# Fitting a helical minibinder against aromatic rings and lysines

How do you cover a patch of aromatic rings when positive charges and exposed backbone lie right beside it? The rings call for nonpolar surface, while their neighbours need polar partners or water. That is the problem posed by our target, a DUF6948 domain-containing protein from Pseudomonadota.

Here is the target: MAFVIVRTYSAGVHVGDLKSREGKEVVLSDAQRIWYWKGANTLHEIALRGVGPGSKISGRVPEIALTEAIEIIAATDAARDNLRGSKWAK

And here is our starting minibinder, 85 residues long: GNYVNSLEEFIELLRLRRDIARLIARKLGRAEGREFYRNGRNLMENARAFTFDEFLDAVEEIAEDYFEDRPEDLREARRIIERYR

Here is the predicted structure of the unmutated complex.
Amino acid sequence: MAFVIVRTYSAGVHVGDLKSREGKEVVLSDAQRIWYWKGANTLHEIALRGVGPGSKISGRVPEIALTEAIEIIAATDAARDNLRGSKWAK
Amino acid sequence: GNYVNSLEEFIELLRLRRDIARLIARKLGRAEGREFYRNGRNLMENARAFTFDEFLDAVEEIAEDYFEDRPEDLREARRIIERYR
């Protein structure tokens, strides 16, 4: 499964493994919310390289359905490894 | 609780962001205050994902990072946050 960043209209920014997509609906597995970030200005930068120290990323949930996805951005392996790193997980 | 969704709520949260950035600048330095103010844009991006109270708790968590080992400064940050509650 691809690792993606999803920007939603009203539910913030999420990352996870893309399980399914239909229209604006996205299901992610092992999903996390990025609700504050440093070390990047745009989600494109996060998708390329991840985030810096002091960023706030939630713990993983097994699955989330996002009902108003605006952007679905495939992340690089480097970004995934950064975002999945143990120092972010709670 | 209701998620953030009104102009009045967004204005209040913008003011909170400004006030906390000013405190950080006064206590830690202008660079740190500017960092929080600028990065607070991405916190505002997520505002609709919080109730108002949850957003205040999120700001408090960030303040705890900035004021690690500075209990008087953290108490001042909490007083500011409480003005919005």

The site is mostly loops. The target's W35, Y36 and W37 lie near its K38 and K56, and the binder meets them with helices 2 and 3. All structures and outcomes here are computed predictions, not experimental measurements. We compare each mutant with the incumbent, the best design so far.

## L43M

We begin on helix 2, where the binder's L43 rests against the target's W35 and Y36. With methionine there, the mutant is predicted to bind more weakly. No reliable pose emerges, so we can only infer that branched leucine suits these rings better than a flexible, unbranched chain.

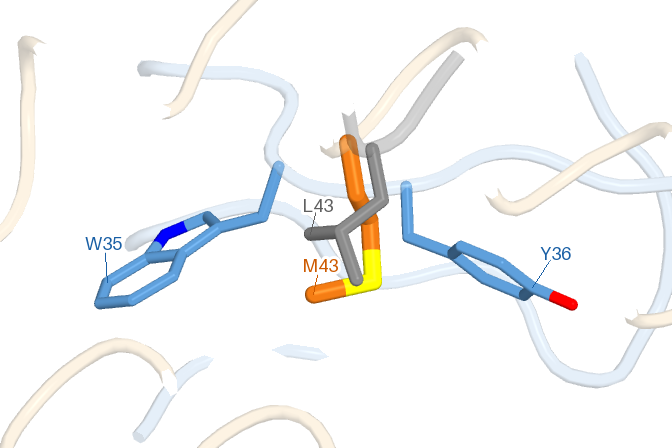
L43M, with the old side chain in gray, the new one in orange, and the target's W35 and Y36 in blue. Here and below, any dashes link polar atoms that lie close in one sampled model; some don't hold up in repeat predictions, and the text doesn't count them.

## D65Y

On helix 3, the binder's D65 forms a salt bridge with the target's K56. Substitute tyrosine, and the modelled interface deteriorates sharply. The binder cannot be placed with confidence, plausibly because a bulky, neutral ring has replaced the lysine's charged partner.

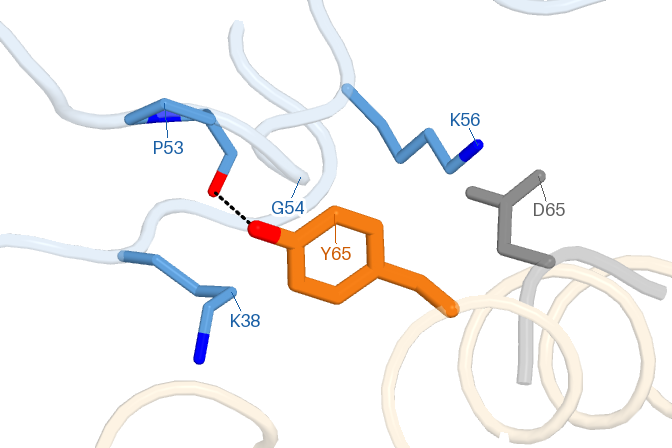
D65Y beside the target's K38, P53, G54 and K56.

## E61H

One turn away, histidine replaces the binder's E61, which lies against the target's W35 and pairs with its K56. This mutant is far less likely to bind, by the model. Its pose is uncertain, but the missing negative charge is a reasonable suspect.

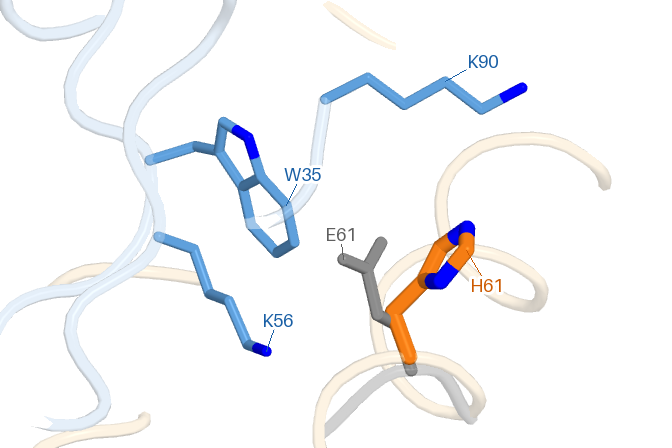
E61H with the target's W35, K56 and K90.

## L43E

Now glutamate takes the place of L43, next to the target's W35 and Y36. Predicted binding is much weaker, with no dependable pose. Burying a carboxylate against rings is costly, which may explain why this substitution fares worse than nonpolar methionine.

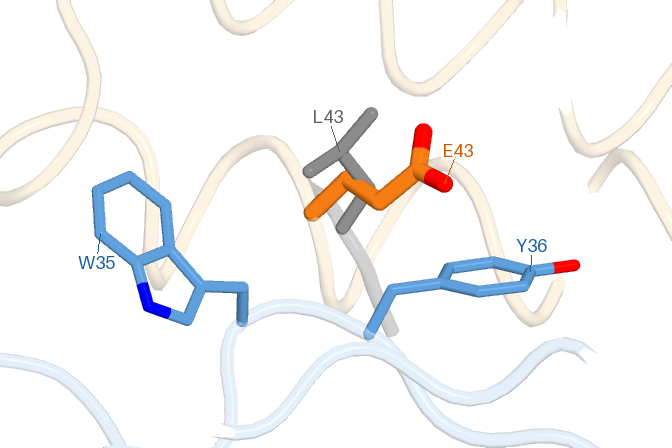
L43E next to the target's W35 and Y36.

## Y66F

The binder's Y66, on helix 3, hydrogen-bonds to the target's K38. Phenylalanine removes just the hydroxyl, and the modelled interface deteriorates. The ring only grazes the target's Y36 and K38. The binder's N39 also loses K38, although E61 gains contact with the target's K90. The hydroxyl probably helps hold K38 in position.

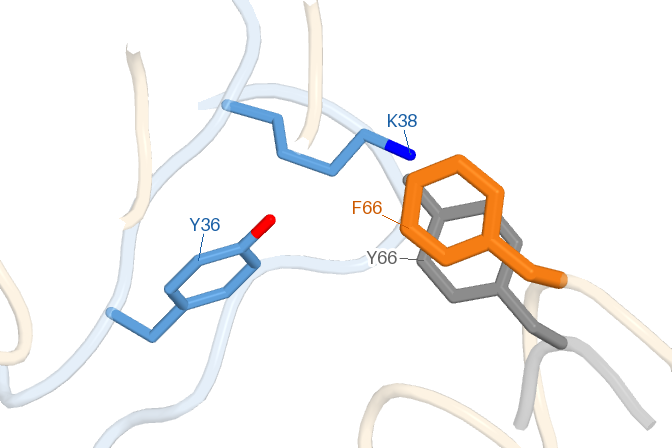
Y66F near the target's Y36 and K38.

## E35D

On helix 2, the binder's E35 both leans on the target's K38 and forms a salt bridge with it. Shorten it to aspartate, and predicted binding is essentially unchanged. The packing goes but the bridge survives, suggesting that charge matters more than length here. The incumbent keeps its glutamate.

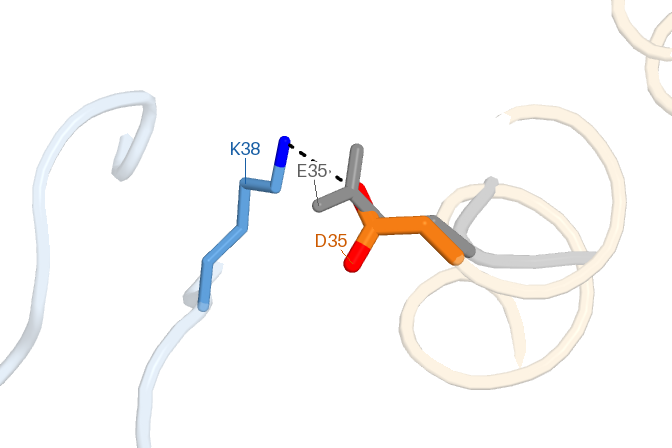
E35D and the target's K38.

## E45I

Isoleucine replaces E45, the helix 2 residue that pairs with the target's R7. The model makes this mutant much less likely to bind and settles on no pose. Lost charge could contribute, as could a β-branched side chain that sits less comfortably in a helix.

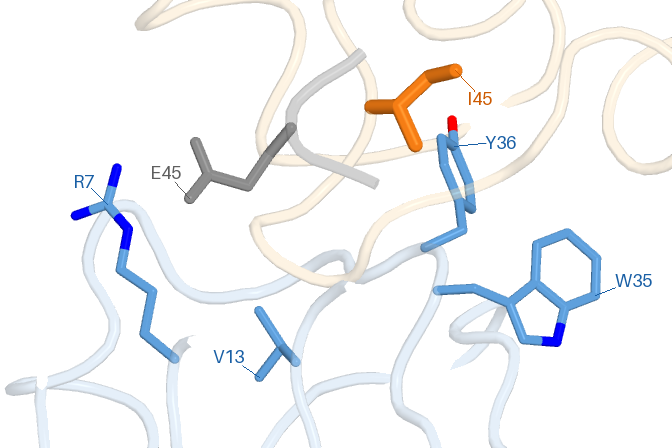
E45I, laid onto the earlier design's pose, with the target's R7, V13, W35 and Y36.

## R48Y

Further along helix 2, R48 touches the target's S10. The tyrosine mutant is predicted to bind more weakly. Its ring still reaches S10, and the binder's N46 gains a hydrogen bond to the target's R33. But the binder's N42 and N46 lose their bonds to the target backbone, and N39 loses K38, so the ring may shift the helix.

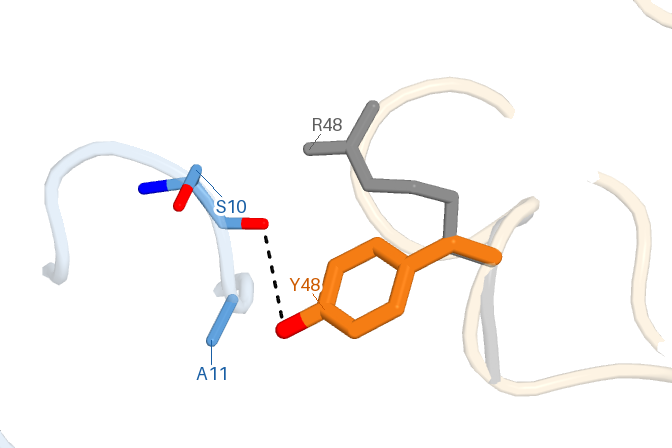
R48Y, with the old binder laid onto the new pose, beside the target's S10 and A11.

## A58T

The binder's small A58, on helix 3, sits against the target's W35. With threonine, the modelled interface deteriorates. T58 makes no lasting contact, while the binder's E61, N39 and N46 lose their hold on W35, K38 and the V13 backbone, respectively. Perhaps there is too little room for a branched side chain.

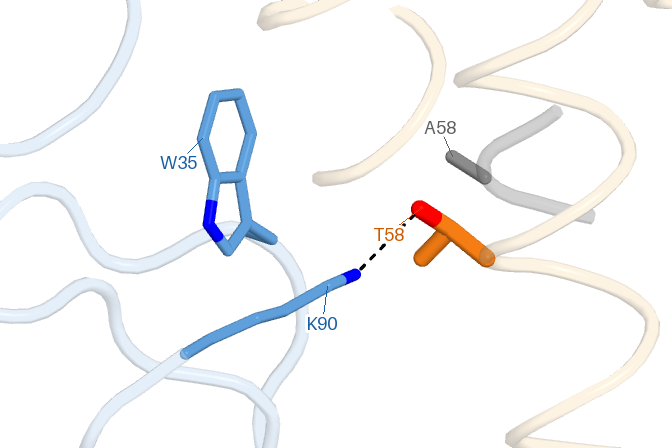
A58T with the target's W35 and K90.

## I62Y

What about tyrosine in place of I62, which nestles against the target's W35 and Y36 from helix 3? Binding is expected to be far weaker. We have no trustworthy pose, but the larger ring may well crowd a space that isoleucine already fills.

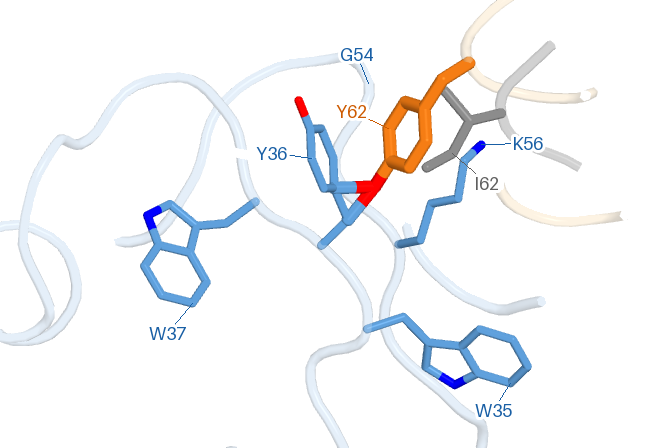
I62Y among the target's W35, Y36, W37, G54 and K56.

## Y66W

We return to Y66, with its hydrogen bond to the target's K38, and substitute tryptophan. By the model, this mutant is less likely to bind. W66 merely brushes K38, and the binder's E35 stops packing against that lysine. As with phenylalanine, a ring without the hydroxyl seems insufficient. The starting design is still the incumbent.

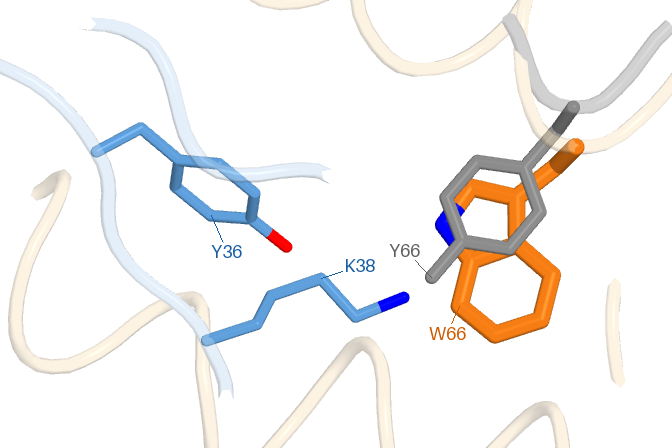
Y66W beside the target's Y36 and K38.

## R41L

The binder's R41, on helix 2, makes only glancing contact with the target's N41. Replace the arginine with leucine, and the mutant is predicted to bind far more tightly. It becomes the incumbent.

L41 itself has no persistent contact with the target. Elsewhere, the binder's F36 now meets the target's Y36, E45 meets W37, and N46 meets G12, while Y66 loses its hydrogen bond to K38. The effect therefore looks indirect. Removing a positive charge near a lysine-bearing surface, or steadying helix 2, might let the binder settle better, but the contacts do not establish a cause.

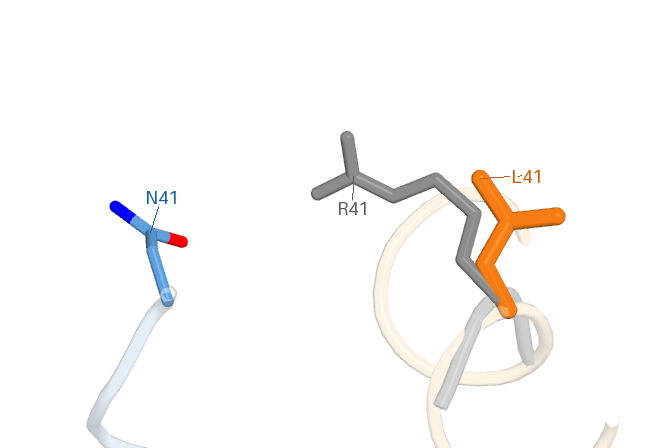
The binder's R41L with the target's N41.

## E61S

In this incumbent, E61 lies against the target's W35 and forms salt bridges with its K56 and K90. With serine there, the modelled interface deteriorates greatly. S61 hydrogen-bonds to K56, and the binder's I62 gains contact with that lysine, but both bridges disappear, along with several helix 2 contacts. Taken with histidine, this suggests a need for glutamate's charge and perhaps its reach.

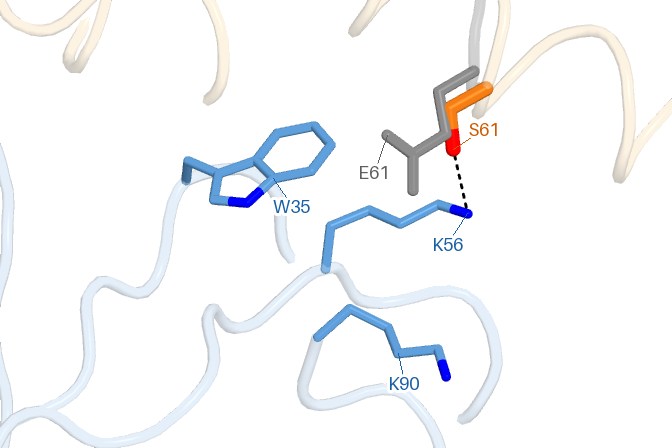
E61S near the target's W35, K56 and K90.

## N42K

On helix 2, N42 rests on the target's W37 and hydrogen-bonds to its backbone. The lysine mutant is predicted to bind much more weakly. Locally, nothing explains this: K42 keeps both interactions and adds a bond to the backbone of the target's A40. However, the binder's N39, E45 and N46 lose packing, so a longer, positive side chain may unsettle the helix's fit.

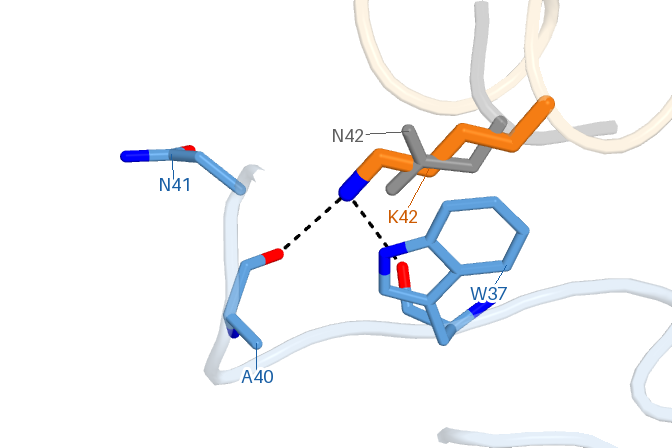
N42K with the target's W37, A40 and N41.

## F36M

Methionine replaces F36, whose ring meets the target's Y36 from helix 2. Binding becomes far less likely, by the model. M36 hardly reaches Y36, and the binder's N39, E45 and N46 again lose packing, though N46 picks up the target's R33. A rigid ring probably supports this part of the helix better than a flexible chain.

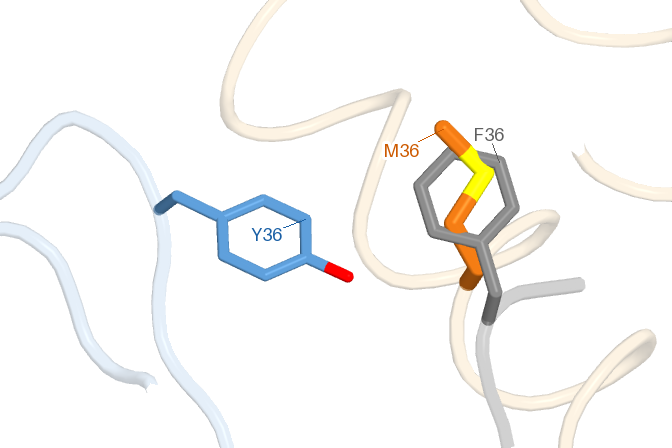
F36M and the target's Y36.

## A49Q

At the end of helix 2, A49 touches the target's A11. Substitute glutamine, and the modelled interface improves, giving us a new incumbent.

Q49 lies along the target's A11 and G12, hydrogen-bonds to R33, and makes a backbone-to-backbone bond with S10. The binder's R48 gains a bond to the target's Y9 backbone, L43 gains contact with Y36, and Y66 recovers its bond to K38. A longer, polar side chain apparently secures this loop well enough to offset some losses: N46 gives up the V13 backbone, and E45 gives up both W37 and R7. The R7 salt bridge alone may therefore not explain the E45I result.

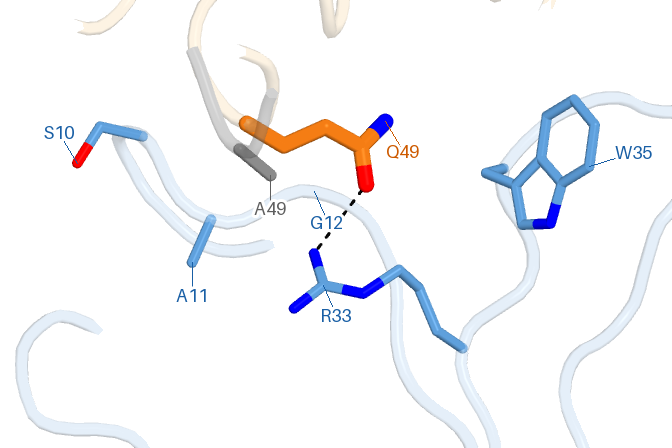
A49Q among the target's S10, A11, G12, R33 and W35.

## R41L and A49Q together

The best design carries both substitutions. It has a confidently modelled interface and is predicted to bind far more tightly than the start.

Here is its sequence: GNYVNSLEEFIELLRLRRDIARLIARKLGRAEGREFYRNGLNLMENARQFTFDEFLDAVEEIAEDYFEDRPEDLREARRIIERYR

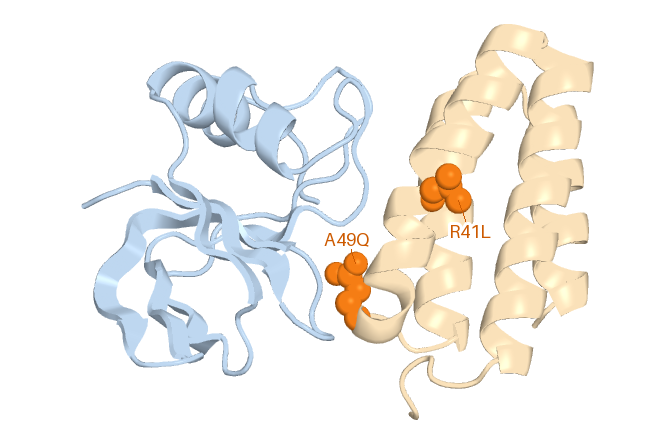
The whole final complex, with the target in pale blue, the binder in pale orange, and the side chains changed by R41L and A49Q as orange spheres.

So what does this target want? Against its W35 and Y36, the predictions favor closely fitted nonpolar side chains: F36, L43, a small A58 and I62. The binder's F50 also contacts W35 but remains untested. For the target's lysines, they favor acids at binder positions 61 and 65, either acid at 35, and tyrosine's hydroxyl at 66.

Along helix 2, they favor N42, R48 and Q49, which hydrogen-bond to the target's loop backbone, together with leucine over arginine at 41 and glutamate over isoleucine at 45. They disfavor extra bulk or buried charge against the aromatic rings, taking acidic partners away from K56, and adding a lysine beside W37.